# Reading a binding site on a DUF7344 protein, edit by edit

A histidine on one of the target's helices has side chains from all three helices of the binder gathered around it. The target is a DUF7344 domain-containing protein from Halorubraceae, and the binder is a 71-residue minibinder. Every structure and binding effect here is predicted by computation, and none is measured.

Target sequence: MTSQGLDACLELVADRRRRRIVRELRQTKDGEITVEALVDRLHDSEWAREDDSHLERDRIALHLHHNHLPKMADFDVVEYDADSGTVRYRPHERLEAILDSLPEESIPPSP

Starting binder sequence: SEIIERIERILSRRVEEQGGHYELKYLRKYLARVRREDNEEMKKYFRLYAEFLFPEDSEDYREVEELIEQI

This is the structural model for those sequences.
């Protein structure tokens, strides 16, 4: 394990929303899911307000497409195909070990 | 319409400056979904993206907001 590898893992997991994304990806069959389905899962939980506005889903998608997914792809944790809108998780032993050591986040947090 | 095209160019330029392949493809899909026959809905879609891309105190944000209000 290199220091750059550990620093990268820590940077990825420092963001609460990225931790949730990884957990969702780990729970999918074959680690593959459409961004639309991922948005739905995130919308139902901690990521968005409880508003049923169709724009809330677009807000989540903006953060995924512009921030989270490109960053995770740069770190080789996901493969992201913008044309098909498909995300494939690349299992990462070190990242998962870190996530498994953290306190549970099963209840949607306030703020 | 010239106003809409200007808005789209400003958004595209910002995405090109800040992002890459993933972000540009998403922007194109987003713009394709904007309903051109409903001005109030169109304003909401443009405003959401602009608020995401630009600091509120930036000149580009003010330009885009002014254009949106002209829709």
């Amino acid at each position: 394990m290199t220091s750059q590898g550990l620093d990268a893992c820590l940077e990825l997991v420092a963001d609460r929303r990225r931790r949730r994304i990884v957990r969702e990806l780990r729970q999918t069959k074959d680690g593959e899911i459409t961004v639309e389905a991922l948005v739905d899962r995130l919308h139902d939980s901690e990521w968005a307000r409880e508003d049923d506005s169709h724009l809330e889903r677009d807000r989540i998608a903006l953060h995924l497409h512009h921030n989270h997914l490109p960053k995770m792809a740069d770190f080789d944790v996901v493969e992201y195909d913008a044309d098909s809108g498909t995300v494939r998780y690349r299992p990462h032993e070190r990242l998962e070990a870190i996530l498994d050591s953290l306190p549970e986040e099963s209840i949607p947090p306030s703020p | 319409s010239e106003i809409i095209e200007r808005i789209e160019r400003i958004l595209s330029r910002r995405v090109e400056e800040q992002g890459g392949h993933y972000e540009l493809k998403y922007l194109r899909k987003y713009l394709a979904r904007v309903r051109r026959e409903d001005n109030e809905e169109m304003k909401k879609y443009f405003r959401l993206y602009a608020e995401f891309l630009f600091p509120e105190d930036s000149e580009d944000y003010r330009e885009v907001e002014e254009l949106i209000e002209q829709i």

That histidine is the target's His66. The site also takes in the helical stretch from His54 to Pro70, Tyr80 on a strand, and a loop carrying Ala82 and Asp83. Each variant makes one edit to the binder and is compared with the reference, the best design so far.

## Variant 1

Q: Glu23, on the binder's second helix, rests against the target's His66. What happens with glutamate 23 to aspartate?

A: Predicted affinity decreases. Asp23 forms a backbone hydrogen bond with His66, but the binder's Val15, Tyr22 and Lys25 lose their packing on the target's His66, Tyr80 and Ala82, respectively. The shorter side chain may shift how the binder sits.

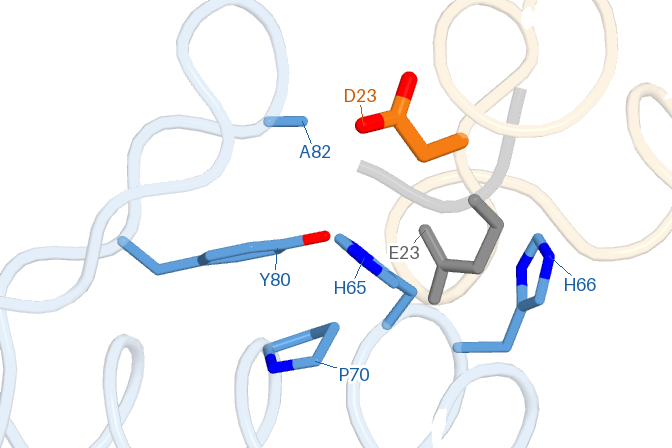
Glutamate 23 to aspartate near the target's His66 and Pro70, with the old side chain gray, the new one orange and target residues blue. Only one of the repeated predictions is pictured each time, with dashes for its possible hydrogen bonds; only those that persist from model to model count as bonds in the text.

## Variant 2

Q: The binder's Tyr30, also on the second helix, lies against the target's Asp58. How does tyrosine 30 to histidine fare?

A: The edit is predicted to be very damaging. His30 makes no lasting target contact, the binder's Arg33 loses its salt bridge to Asp58, and its Tyr26 leaves the target's Ala61 and Leu62. The larger tyrosine ring probably supports these neighbors.

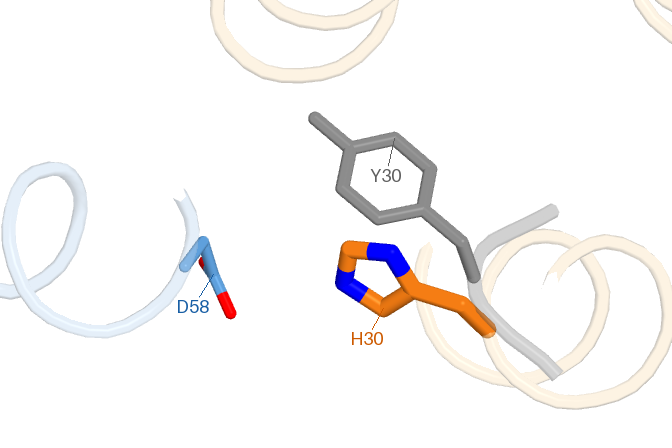
Tyrosine 30 to histidine, with the target's Asp58.

## Variant 3

Q: Tyr49, on the binder's third helix, touches the target's Leu62 and His66 and hydrogen-bonds to that histidine. What follows from tyrosine 49 to phenylalanine?

A: Predicted affinity falls sharply, and the binder can no longer be placed reliably. Only the hydroxyl has been removed, which suggests that its hydrogen bond helps anchor the complex.

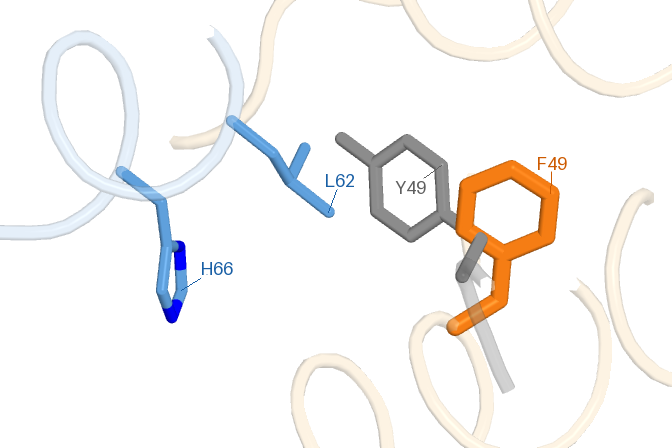
Tyrosine 49 to phenylalanine, with the target's Leu62 and His66.

## Variant 4

Q: With the binder's Tyr49 again against the target's Leu62 and His66, what about tyrosine 49 to isoleucine?

A: The predicted effect is strongly negative, and no dependable binding arrangement emerges. Isoleucine is hydrophobic, but it has neither a flat ring nor a hydrogen-bonding tip, so it probably cannot engage the histidine as tyrosine does.

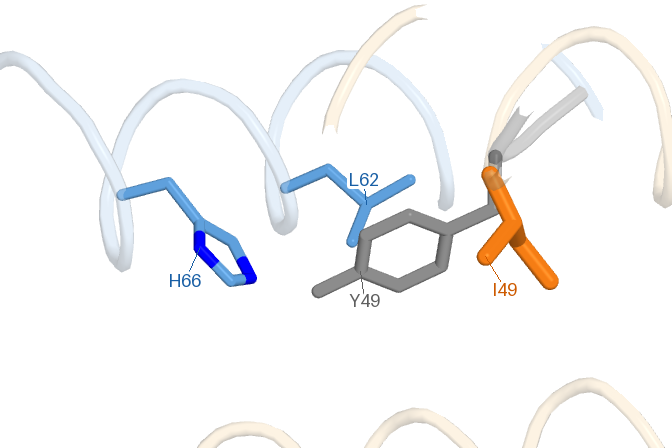
Tyrosine 49 to isoleucine, beside the target's Leu62 and His66.

## Variant 5

Q: Leu48, on the binder's third helix, nestles among the target's Leu55, Asp58, Arg59 and Leu62. What does leucine 48 to tyrosine do?

A: It is predicted to diminish binding greatly, leaving the binder's position uncertain. A long, rigid ring is probably too much for a hollow that leucine already fills.

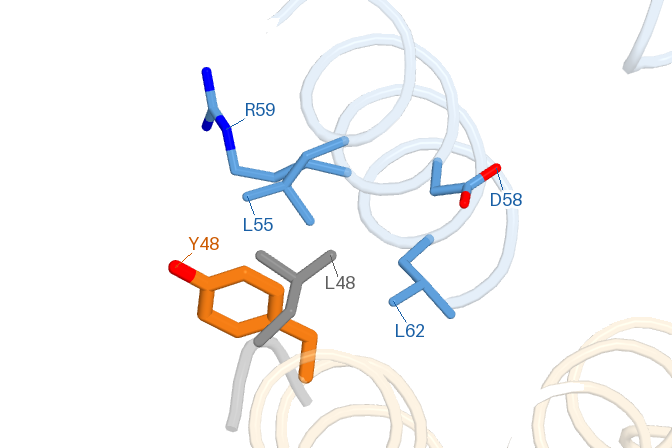
Leucine 48 to tyrosine, among the target's Leu55, Asp58, Arg59 and Leu62.

## Variant 6

Q: Val15 reaches from the binder's first helix to the target's His66. What is the effect of valine 15 to leucine?

A: Predicted affinity is lower. Leu15 still touches His66, while the binder's Lys25 slips off the target's Ala82. The extra bulk may nudge the helices, though the contacts offer little explanation.

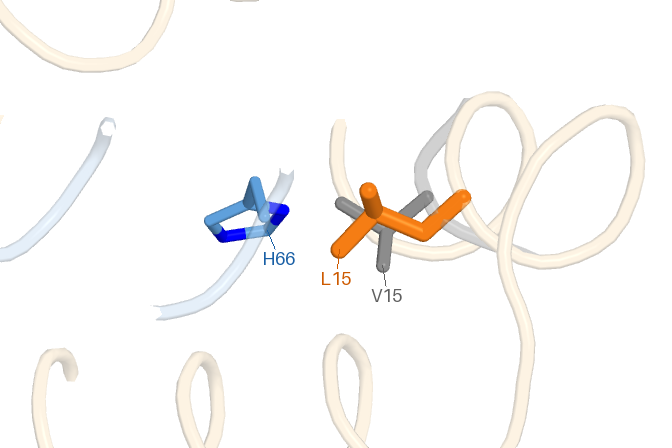
Valine 15 to leucine, with the target's His66.

## Variant 7

Q: Return to the binder's Leu48, set between the target's Leu55, Asp58, Arg59 and Leu62. How does leucine 48 to tryptophan compare?

A: Predicted affinity is far lower, and again the complex has no trustworthy structure. Both aromatic replacements behave alike, which points to limited room here.

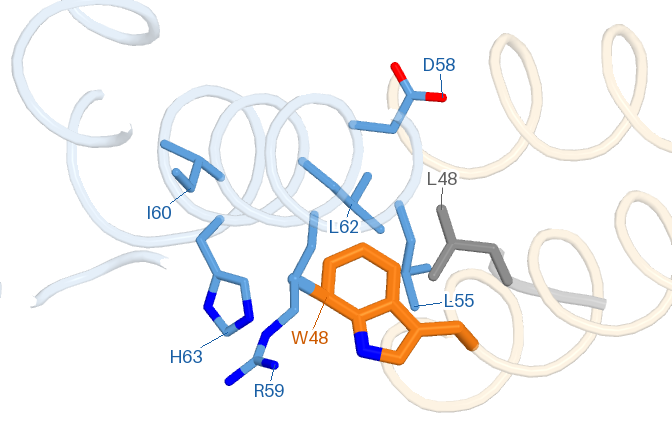
Leucine 48 to tryptophan, with target residues including Leu55, Asp58, Arg59 and Leu62.

## Variant 8

Q: The binder's Tyr49 offers its ring to the target's Leu62 and His66, and a hydrogen bond to the latter. What comes of tyrosine 49 to alanine?

A: This is predicted to be severely damaging, with no convincing placement of the binder. Phenylalanine, isoleucine and alanine differ in size but all lack the hydroxyl, so the missing hydrogen bond is the likeliest shared cause.

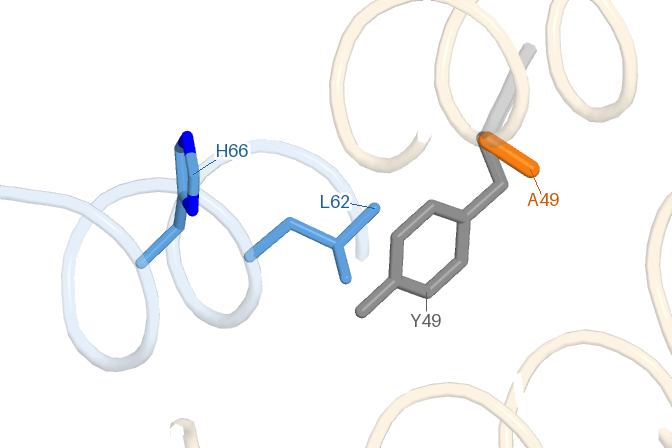
Tyrosine 49 to alanine, near the target's Leu62 and His66.

## Variant 9

Q: Tyr26, on the binder's second helix, covers the target's Ala61, Leu62 and His65. What happens with tyrosine 26 to alanine?

A: The predicted effect is negative. Ala26 keeps only the contact with His65, although the binder's Glu23 now meets the target's Pro70. Uncovering the hydrophobic Ala61 and Leu62 may contribute to the loss.

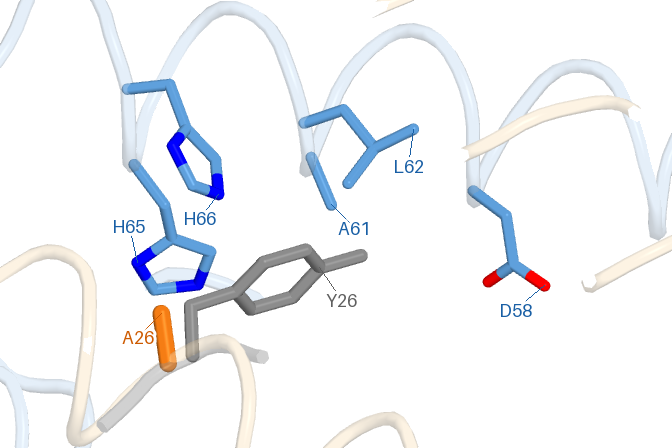
Tyrosine 26 to alanine, with the target's Ala61, Leu62, His65 and their neighbors.

## Variant 10

Q: Arg33, further along the binder's second helix, forms a salt bridge with the target's Asp58. How does arginine 33 to lysine fare?

A: The edit is predicted to be tolerated, with little change either way, and the reference keeps its arginine. Lys33 makes the same salt bridge, so either long, positive side chain seems to serve.

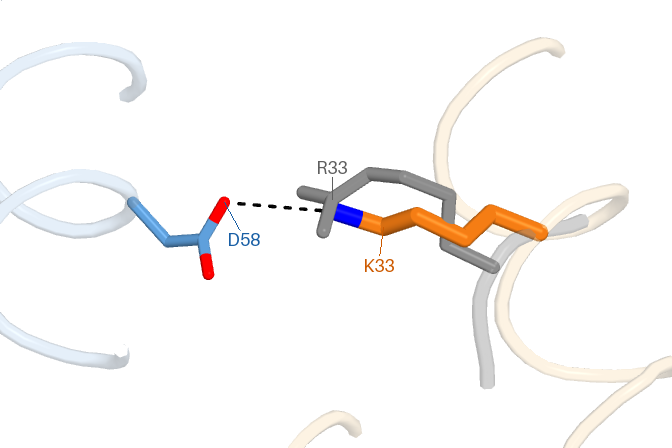
Arginine 33 to lysine, with the target's Asp58.

## Variant 11

Q: The binder's Glu23 sits against the target's His66. What follows from glutamate 23 to arginine?

A: Predicted affinity increases, and this variant becomes the reference. Arg23 retains the packing and hydrogen-bonds to the backbone of His66. The binder's Gln18 also gains a hydrogen bond to His66, while its Lys25 leaves the target's Ala82. A long side chain that donates hydrogen bonds probably suits an exposed backbone carbonyl better than an acid does.

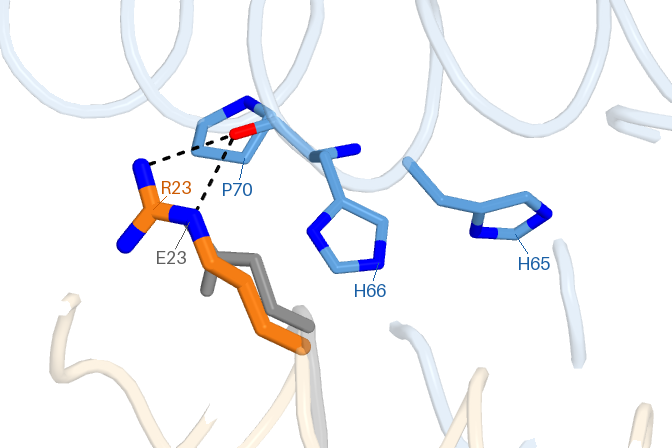
Glutamate 23 to arginine, with the target's His65, His66 and Pro70.

## Variant 12

Q: The binder's Tyr26 lies across the target's Ala61, Leu62 and His65. What does tyrosine 26 to phenylalanine do?

A: Predicted affinity decreases steeply. Yet Phe26 touches the same residues, so the contacts do not explain the result. Nor can the missing hydroxyl alone account for its size, since alanine also lacks one and costs less against its own reference.

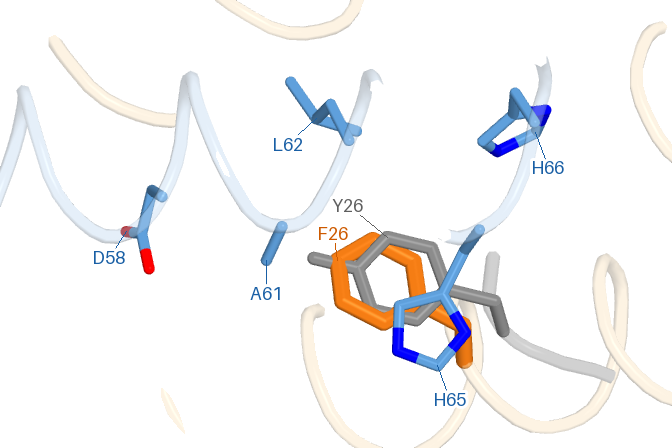
Tyrosine 26 to phenylalanine, with the target's Ala61, Leu62, His65 and their neighbors.

## Variant 13

Q: In the reference, Tyr45 on the binder's third helix leans on the target's Leu55 and Asp58. What about tyrosine 45 to leucine?

A: Predicted affinity is about the same, and the edit is not kept. Leu45 only grazes those residues, and the binder's Leu48 loses touch with Leu55. Meanwhile the binder's Glu41 hydrogen-bonds to the target's His54, and its Arg23 reaches the target's Pro70. These gains may offset the losses.

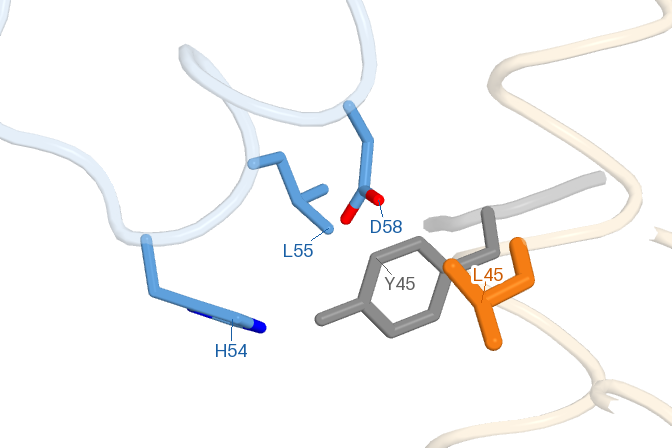
Tyrosine 45 to leucine, with the target's His54, Leu55 and Asp58.

## Variant 14

Q: Lys25, on the binder's second helix, touches the target's Asp83 and forms a salt bridge with it. What is the effect of lysine 25 to isoleucine?

A: The edit is predicted to boost binding and joins Arg23 in the new reference. The salt bridge is gone, but Ile25 fits against both Ala82 and Asp83 of the target's loop. An exposed charge pair competes with water, so compact hydrophobic packing may be worth more here.

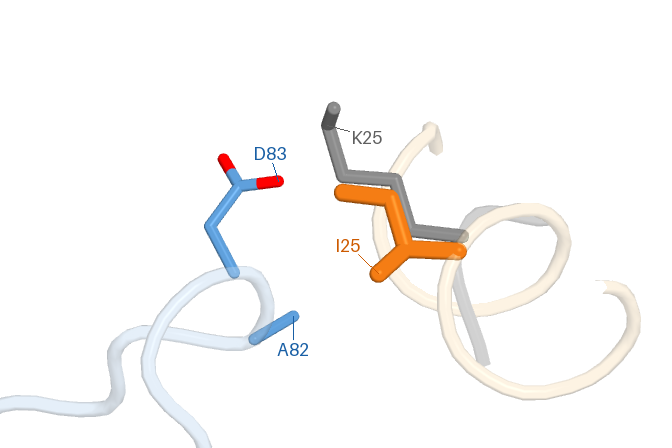
Lysine 25 to isoleucine, with the target's Ala82 and Asp83.

## Variant 15

Q: The binder's Tyr30 still rests on the target's Asp58. What comes of tyrosine 30 to glutamate?

A: It is predicted to diminish binding. Glu30 brings a negative charge close to Asp58, and the binder's Tyr45 loses its contact with the target's Leu55. Repulsion probably contributes, but histidine costs even more, so losing the tyrosine ring is the likely common problem.

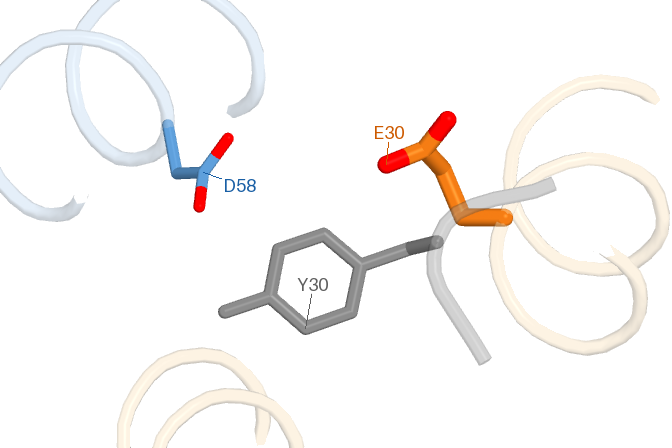
Tyrosine 30 to glutamate, beside the target's Asp58.

## Variant 16

Q: The binder's Arg23 lies on the target's His66 and hydrogen-bonds to its backbone. How does arginine 23 to glutamine compare?

A: The predicted effect is neutral, and arginine stays. Gln23 preserves both interactions, although the binder's Gln18 loses its hydrogen bond to His66. A positive charge therefore seems unnecessary. Aspartate also makes a backbone hydrogen bond, so length and the absence of negative charge probably matter too.

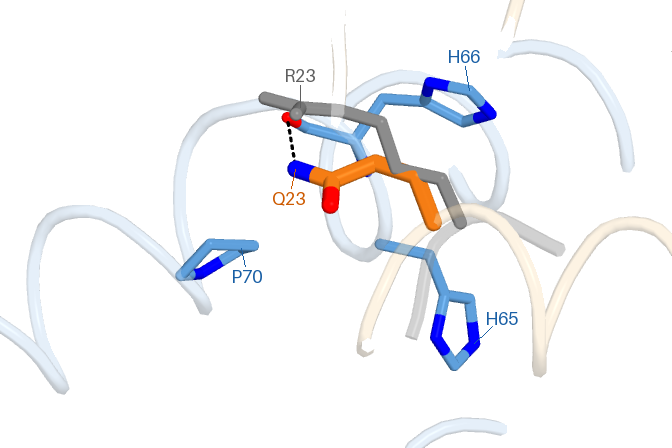
Arginine 23 to glutamine, with the target's His65, His66 and Pro70.

## Variant 17

Q: His21, on the binder's second helix, has no persistent contact with the target. What happens with histidine 21 to arginine?

A: Predicted affinity is essentially unchanged, so the reference stands. Arg21 does form a salt bridge with the target's Asp83. As at binder position 25, pairing a charge with this loop appears to be worth little.

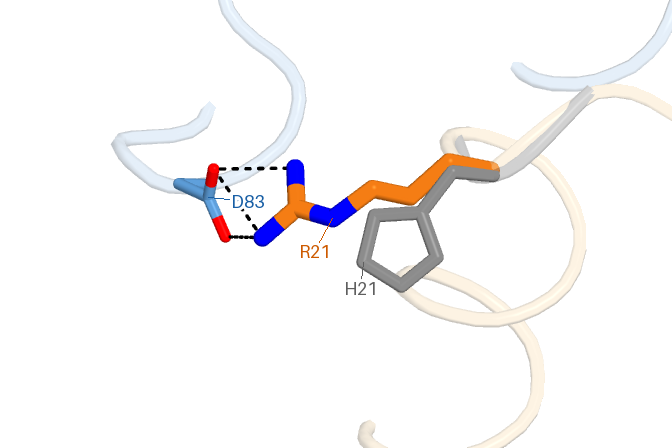
Histidine 21 to arginine, with the target's Asp83.

## Variant 18

Q: The binder's Arg23 meets the target's His66 through packing and a hydrogen bond to its backbone. What follows from arginine 23 to tyrosine?

A: Predicted affinity is much lower, and the binder finds no reliable position. A broad, stiff ring probably cannot fit where the flexible arginine and glutamine do.

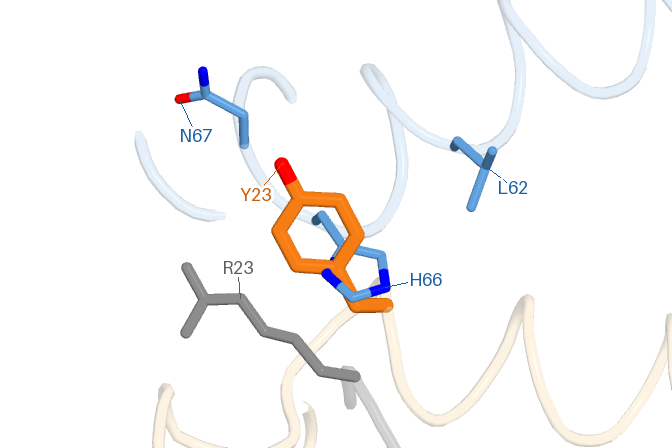
Arginine 23 to tyrosine, laid onto the earlier design's pose, with the target's Leu62, His66 and Asn67.

## The resulting design

The best design is variant 14, which carries glutamate 23 to arginine and lysine 25 to isoleucine. Its predicted affinity is far higher than that of the starting binder, and its interface is modelled with confidence.

Final binder sequence: SEIIERIERILSRRVEEQGGHYRLIYLRKYLARVRREDNEEMKKYFRLYAEFLFPEDSEDYREVEELIEQI

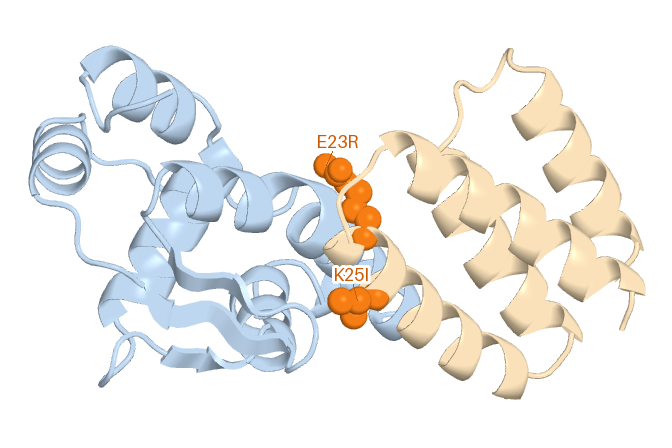
The whole final complex, with the target pale blue, the binder pale orange and the side chains that differ from the start as orange spheres.

## What this target wants from a binder

The predictions favor an interface built around the target's His66 and Leu62. The binder's Tyr49 touches both and appears to need its hydroxyl, while its Phe52, never edited, lies alongside. Around His66, they also prefer valine to leucine at binder position 15, and a long, flexible hydrogen-bond donor, arginine or glutamine, at position 23.

Along the target's helix toward Leu55, the predictions favor leucine at binder position 48 and tyrosines at 26 and 30. Arginine or lysine at 33 can pair with the target's Asp58, and position 45 accepts tyrosine or leucine. At the target's Ala82 and Asp83 loop, they favor hydrophobic packing from the binder's Ile25 over a salt bridge.

They argue against acidic side chains at binder positions 23 and 30, large rings at 23 and 48, and replacing the tyrosines at 26, 30 or 49, even with another aromatic residue.